How does a small protein hold on to a surface where aromatic and aliphatic side chains lie among charges and amides? It has to cover the greasy parts without stranding polar groups away from water. That was the problem posed by this site on protein-L-isoaspartate O-methyltransferase, and the starting point was a minibinder of 78 residues. All structures and binding changes here came from computational prediction, and none was measured.

The target sequence: MLSSSPFHGGDMEDRSAKYRAFYAQLICAAARAADPRIEEAFRTVRREPFVGPGPWSICLGGHPYVVTPDDDPAFIYQNTLLALDSARGLNIGMPGAHAHWLSGCAVKEGETVIQIGAGSGYYTAILAHLVGPGGRVHAYEIDQRLAGLARENLRDIAHADVHDRSGIASDLPAADVIYVCAGAAQPATEWLEALRPGGRLVFPLAPEGMHGGMLMITRPDDDAIWPAKFLSRAQFIGCAGLQDAEAGRRLAEAFARGWESVQSLRRKGAPDETCWFAGEGWWLSTAPAPTPTASVQPRADITQA

The starting binder: MSFSNINSTDSQREVLKSVLESFGGPDLFDPKGSLRENLEKVRDNLRKKFSRNFDDEEELEAFVDKMIKFIKLLIKYI

In silico complex, binder last:
Amino acid sequence: MLSSSPFHGGDMEDRSAKYRAFYAQLICAAARAADPRIEEAFRTVRREPFVGPGPWSICLGGHPYVVTPDDDPAFIYQNTLLALDSARGLNIGMPGAHAHWLSGCAVKEGETVIQIGAGSGYYTAILAHLVGPGGRVHAYEIDQRLAGLARENLRDIAHADVHDRSGIASDLPAADVIYVCAGAAQPATEWLEALRPGGRLVFPLAPEGMHGGMLMITRPDDDAIWPAKFLSRAQFIGCAGLQDAEAGRRLAEAFARGWESVQSLRRKGAPDETCWFAGEGWWLSTAPAPTPTASVQPRADITQA
Amino acid sequence: MSFSNINSTDSQREVLKSVLESFGGPDLFDPKGSLRENLEKVRDNLRKKFSRNFDDEEELEAFVDKMIKFIKLLIKYI
Repeated sequence: MLSSSPFHGGDMEDRSAKYRAFYAQLICAAARAADPRIEEAFRTVRREPFVGPGPWSICLGGHPYVVTPDDDPAFIYQNTLLALDSARGLNIGMPGAHAHWLSGCAVKEGETVIQIGAGSGYYTAILAHLVGPGGRVHAYEIDQRLAGLARENLRDIAHADVHDRSGIASDLPAADVIYVCAGAAQPATEWLEALRPGGRLVFPLAPEGMHGGMLMITRPDDDAIWPAKFLSRAQFIGCAGLQDAEAGRRLAEAFARGWESVQSLRRKGAPDETCWFAGEGWWLSTAPAPTPTASVQPRADITQA
Repeated sequence: MSFSNINSTDSQREVLKSVLESFGGPDLFDPKGSLRENLEKVRDNLRKKFSRNFDDEEELEAFVDKMIKFIKLLIKYI
């Protein structure tokens, strides 16, 4: 039998594409991500360039890493963490969690996205697919080795730019979405100021190295009360410059009391009886903002190491 | 190398259930059944669901075996 294609008949690329299609279905079902553009992004973007050759170190978040028994691509098309640097806890985060968060912030074609904590660029490529060639992704990665890897991995995506520096900067471009993959004890002022009206900031509000929540904040037209809600629980490596051990302890106590009732961010006025957590110059309230926030069901079981 | 008892915390049991049902379908996980019994249900569902994705039974079984190996690696630490 002659092959009708040089890429069929047991070819590694053919087998990888089959695994990736299954993977996209798996993670979108887990994330309850109904938007078919999200599944298409995960089906289309190859993971191999971003993880390097196998075997790989993988884990289920909060559990020890396990080395895969060989380099079969089936192992990288799973809903697990993949290590990039185990000694420093650097990884590619769980795809199901990211699919859930991407569904929540509703990335649209043509939008400008800032990503903080690009790693090797895998979710940068997912974002670039979602915004399409008419949009743009500005990815920030402070680790020089990872930033270089991300730039190489993304070299064929003209609308993705990698910045090898801190994403806490006063010169951030105006953005429709700021997608943060590093934990912080506060929403950075620089992020809030870079959002366009209607823009969404999604970031892990968390004590460093501990569980927190993936908070979505939407910038209102009048800059008064910002709709906000947690999309899920979350855990990330702390973002440099946004760590605060004292605030982190108080934040852990707030999460222990419950977190799903948060509905708004306030940047002015003293906290009142609706206050869930107060930082310096900002606080989260259980009272709604005047403009309803699009609903995404919170996921308490999503974790990110 | 068989698991004779799946006694875990609620969090660990929830992870096991989620992984198995992601592959085998809703309501597949039987907390009273052995891990071996649950994994066999997953195998059967993977064969049924993906038989058309592969050129022959040998390729399908290789895929199923890889998925089961992956599940076993994940639950080793639950």

At the outset, the binder's third helix supplied most of the interface. Its Phe70 lay against the target's Ile58, Phe75, Gln78 and Thr80, and its Phe63 against the target's Tyr19.

The first candidate, Lys66Arg+Met67Phe, was predicted to be unfavorable for binding. In the binder's third helix, Lys66 had formed salt bridges with the target's Asp70 and Asp72, while Met67 had rested on the target's Ala74. The altered binder could not be placed reliably. Arginine keeps the charge, so added bulk may have been the trouble, but neither substitution was tested alone. The starting binder remained the working design.

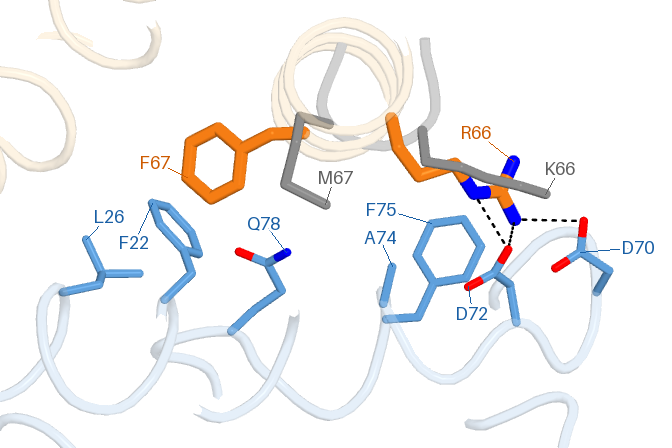
Lys66Arg+Met67Phe near the target's Asp70, Asp72 and Ala74, with old side chains in gray, new ones in orange and target residues in blue. Throughout, dashed lines are the polar contacts of just the one model drawn; the description keeps to bonds found in a majority of the models.

With Gly24Pro, the binder's modelled hold on the target tightened. This loop glycine had lacked a steady partner, whereas proline met the target's Leu26. The binder also shifted, bringing its Lys66 against the target's Ala74 and its Ile78 against the target's His63. Proline offers a nonpolar ring and restricts the backbone, and either property could have helped. The substitution entered the working design.

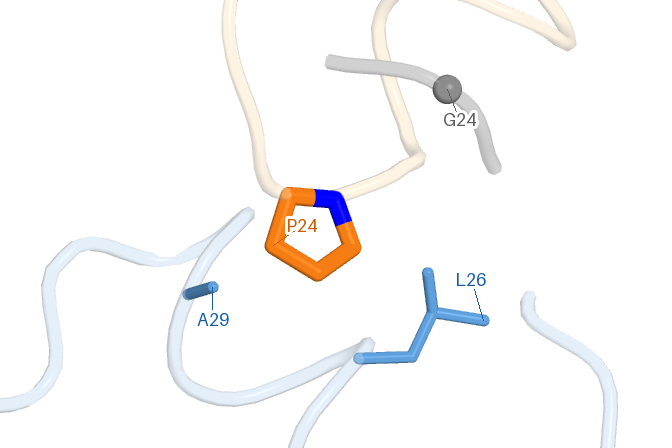
Gly24Pro beside the target's Leu26 and Ala29, with the old binder overlaid on the new pose.

Introducing Asn53Asp lowered predicted binding. In the binder's second helix, asparagine had grazed the target's Lys18, Ala21 and Gln25, and aspartate kept only the faint contact with Lys18. A carboxylate is costly to take out of water, and it may have gone uncompensated here, since no salt bridge formed. The candidate was set aside.

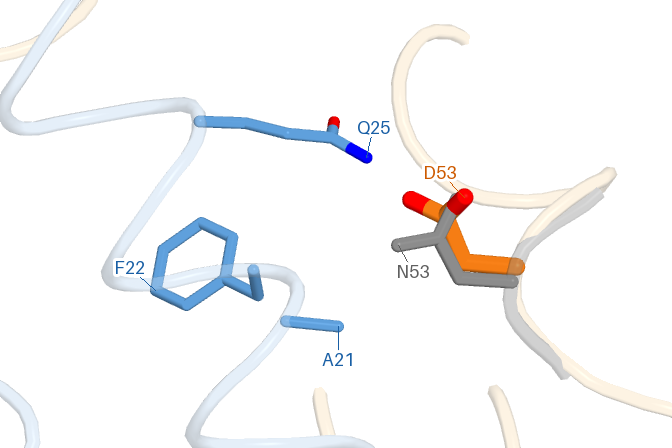
Asn53Asp with the target's Ala21, Phe22 and Gln25.

After Phe3Ala, the binder was expected to bind about as before. The ring, in a loop near the binder's amino terminus, had lain against the target's Gly62 and His63, while alanine made no lasting contact. That packing apparently contributed little, and the working design stayed as it was.

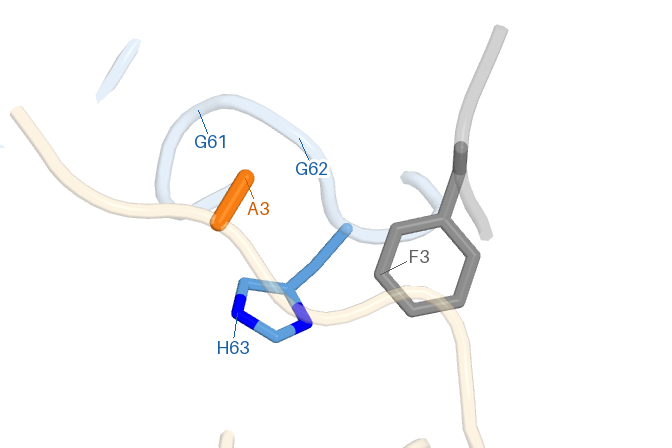
Phe3Ala near the target's Gly61, Gly62 and His63, with the old binder overlaid on the new pose.

Ile78Val had essentially no effect on computed binding. At the binder's other end, valine still reached the target's His63, as isoleucine had, which suggested that this contact could tolerate a smaller branched side chain. Ile78 was retained.

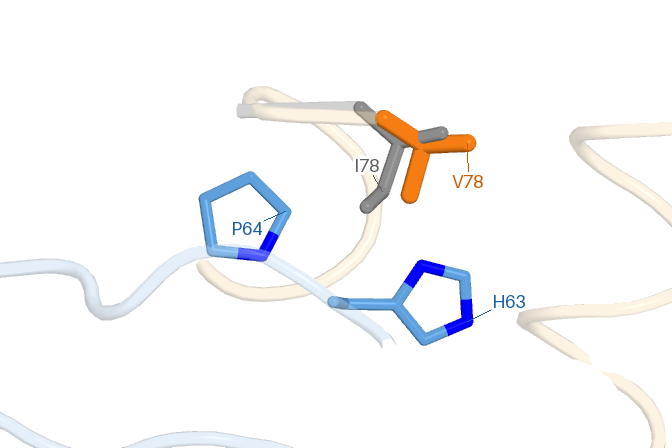
Ile78Val beside the target's His63 and Pro64.

With Met67Gln, the predicted grip on the target grew firmer. In the working design, this third-helix methionine had touched the target's Tyr19, Phe22 and Ala74. Glutamine kept the contact with Phe22 and made a hydrogen bond to the target's Gln78. Nearby, the binder's Phe54 and Lys66 settled against the target's Tyr19.

Glutamine has roughly the reach of methionine but ends in an amide, so it plausibly suited a spot bordered by both an aromatic ring and a polar group. The phenylalanine tried here earlier could not have offered that hydrogen bond. Gln67 was carried forward alongside Pro24.

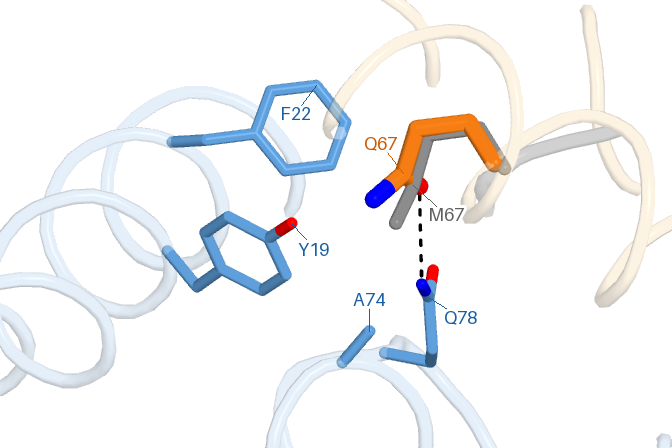
Met67Gln among the target's Tyr19, Phe22, Ala74 and Gln78.

Introducing Ser18Thr left modelled binding intact. Serine, in the binder's first helix, had only brushed the target's Leu60, and threonine, with its extra methyl group, made fuller contact. The added packing brought no clear benefit, so the substitution was not kept.

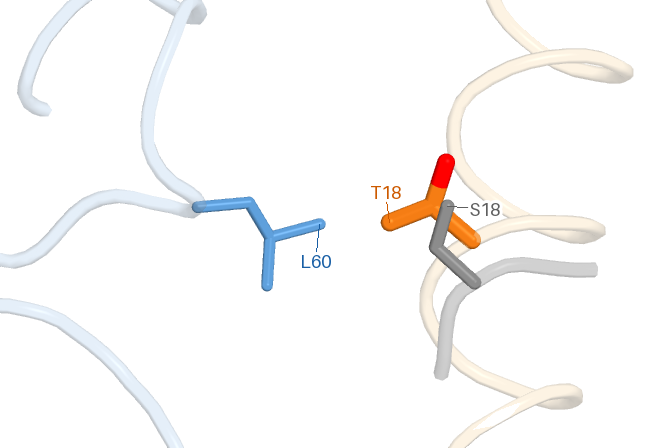
Ser18Thr next to the target's Leu60.

After Phe50Tyr+Asn53Ile, the binder was predicted to bind more tightly. Both positions lay in its second helix. Tyrosine preserved phenylalanine's contact with the target's Phe22 and extended to Gln25. Where asparagine had skimmed the target's Lys18 and Gln25, isoleucine nestled against Lys18, Ala21 and Phe22.

Lysine has a long hydrocarbon stem, so these target residues could well have formed a nonpolar ledge for isoleucine, although the credit belonged to the two substitutions together. The gain came even though the binder's Lys66 lost its salt bridge to the target's Asp70 and approached the like charge of the target's Arg15. Both substitutions joined the working design.

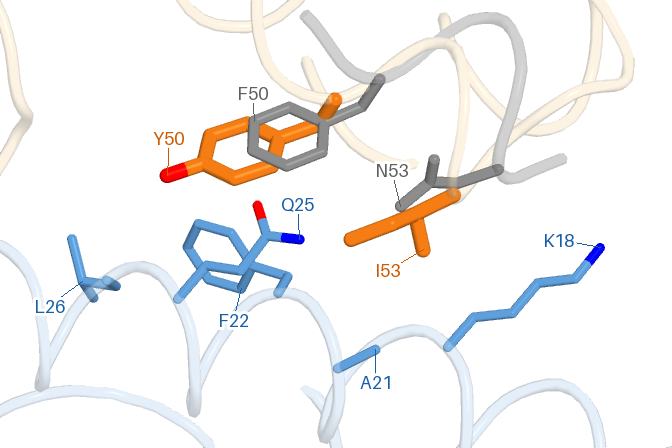
Phe50Tyr+Asn53Ile with the target's Lys18, Ala21, Phe22 and Gln25.

Ser22Ala was neutral in the prediction. In the binder's first helix, serine had made glancing contact with the target's Leu26 and Ala30, and alanine sat just as lightly against Leu60 and Asn79. Neither side chain seemed to bear much load, and serine stayed.

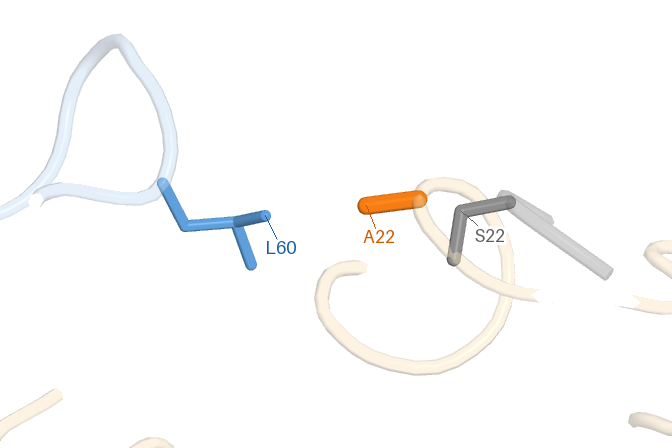
Ser22Ala near the target's Leu60, with the old binder overlaid on the new pose.

With Ser4Glu+Val15Met, the binder's computed hold was much the same. Its loop position 4 had no stable contact with the target as either serine or glutamate. In its first helix, methionine leaned on the target's His63 just as valine had. Neither substitution found a new partner, and neither was adopted.

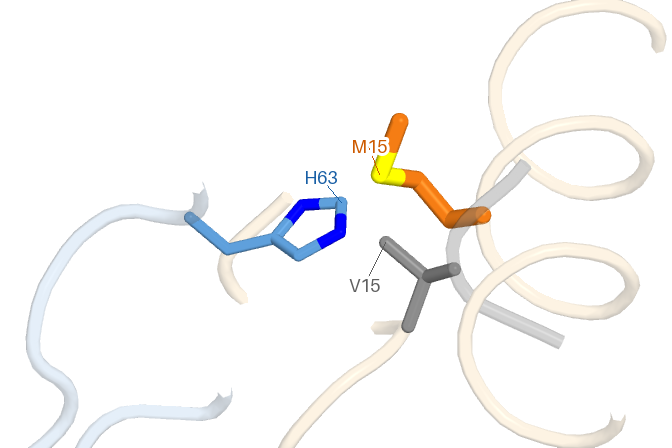
Val15Met beside the target's His63, with the old binder overlaid on the new pose.

Introducing Phe54Gln reduced predicted binding. From the loop after the binder's second helix, phenylalanine had covered the target's Lys18, Tyr19 and Phe22. Glutamine exchanged that packing for a hydrogen bond to Lys18, and the binder's Asp55 lost its salt bridge to the same lysine. The amide that had helped at binder position 67 was apparently a poor replacement for a broad ring in this aromatic patch. Phe54 remained.

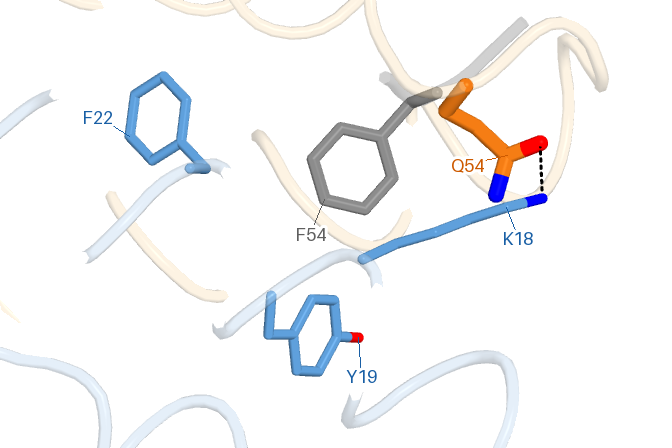
Phe54Gln with the target's Lys18, Tyr19 and Phe22.

After Ser18Thr+Lys49Asn, the binder was expected to bind much as it had. Threonine again made fuller contact with the target's Leu60. In the binder's second helix, Lys49 had lacked a consistent partner, and asparagine only just reached the target's Gln25, while the binder's Tyr50 lost its contact there. The working design did not change.

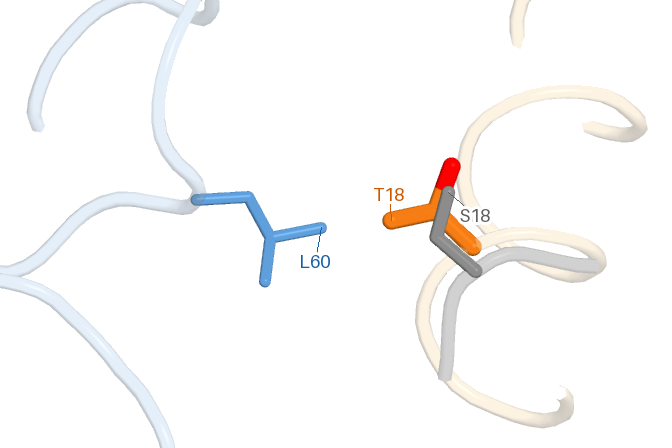
Ser18Thr alongside the target's Leu60.

Asp55Gly made no appreciable difference to modelled binding. This binder loop aspartate had formed a salt bridge with the target's Lys18, and glycine put nothing in its place. The bridge may have been dispensable because the binder's Glu59 also paired with that lysine. Asp55 was left in place.

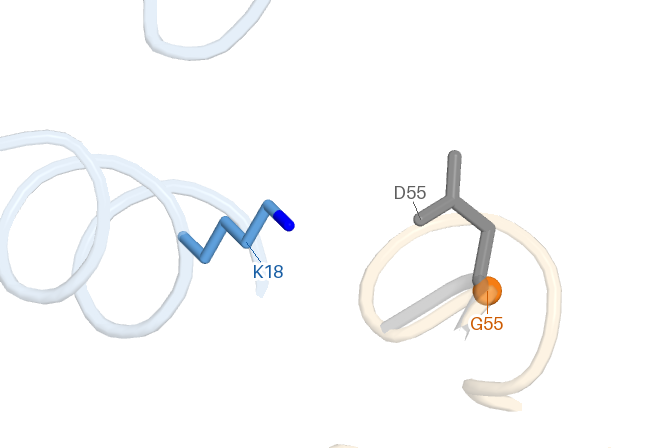
Asp55Gly near the target's Lys18.

With Ser18Asn+Ile53Val, the binder's predicted hold loosened. Asparagine gave up serine's light touch on the target's Leu60. Valine kept isoleucine's contact with the target's Lys18 but lost Ala21 and Phe22. The binder shifted as well, and its Pro24 left the target's Ala29. Valine may have been too short to span the ledge, though a cost from the asparagine could not be excluded. The candidate was dropped.

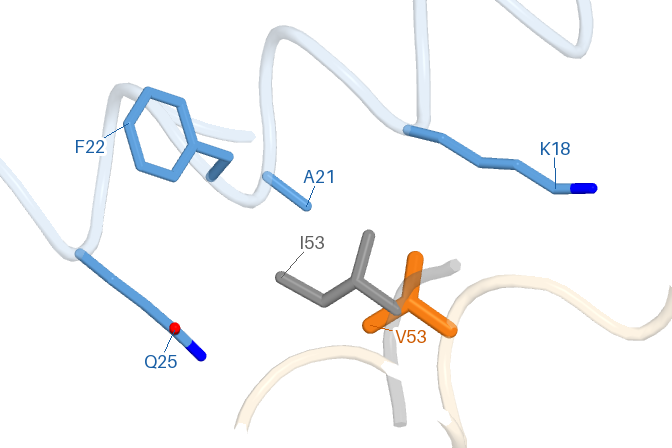
Ile53Val with the target's Lys18, Ala21, Phe22 and Gln25.

The best design overall therefore carried Gly24Pro+Phe50Tyr+Asn53Ile+Met67Gln. It was predicted to bind far better than the starting binder, and its interface was modelled with confidence.

Its sequence: MSFSNINSTDSQREVLKSVLESFPGPDLFDPKGSLRENLEKVRDNLRKKYSRIFDDEEELEAFVDKQIKFIKLLIKYI

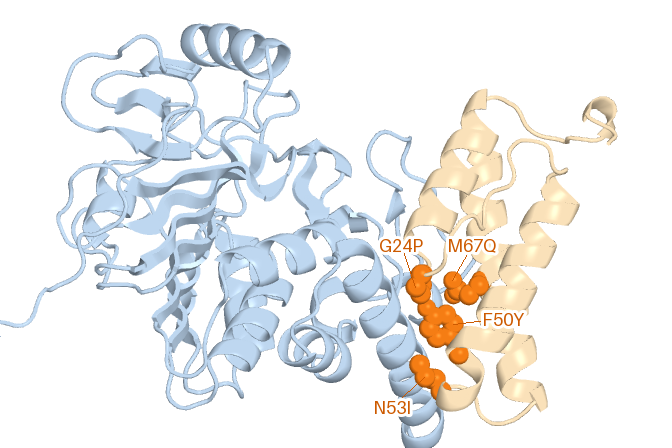
The whole final complex, with the target in pale blue, the binder in pale orange and the side chains that differ from the start as orange spheres.

So what did this target want from a binder? The predictions favored generous nonpolar cover over the target helix bearing Lys18, Tyr19, Ala21 and Phe22. On the binder, that meant an aromatic ring at position 54, with tyrosine at 50 and isoleucine at 53 as a pair. They also favored proline at binder position 24, and glutamine at 67 within hydrogen-bonding reach of the target's Gln78. The binder's Phe23, Phe63, Phe70, Leu73 and Tyr77 supplied further packing, although they were never varied.

The substitutions tried at the binder's ends and at positions 15, 22, 49 and 55 mattered little. The predictions argued against aspartate at 53 and glutamine at 54, and against the combinations Lys66Arg+Met67Phe and Ser18Asn+Ile53Val. On this surface, they favored a new hydrogen bond where the side chain also stayed packed against the target's Phe22, and disfavored one that came at the price of that packing.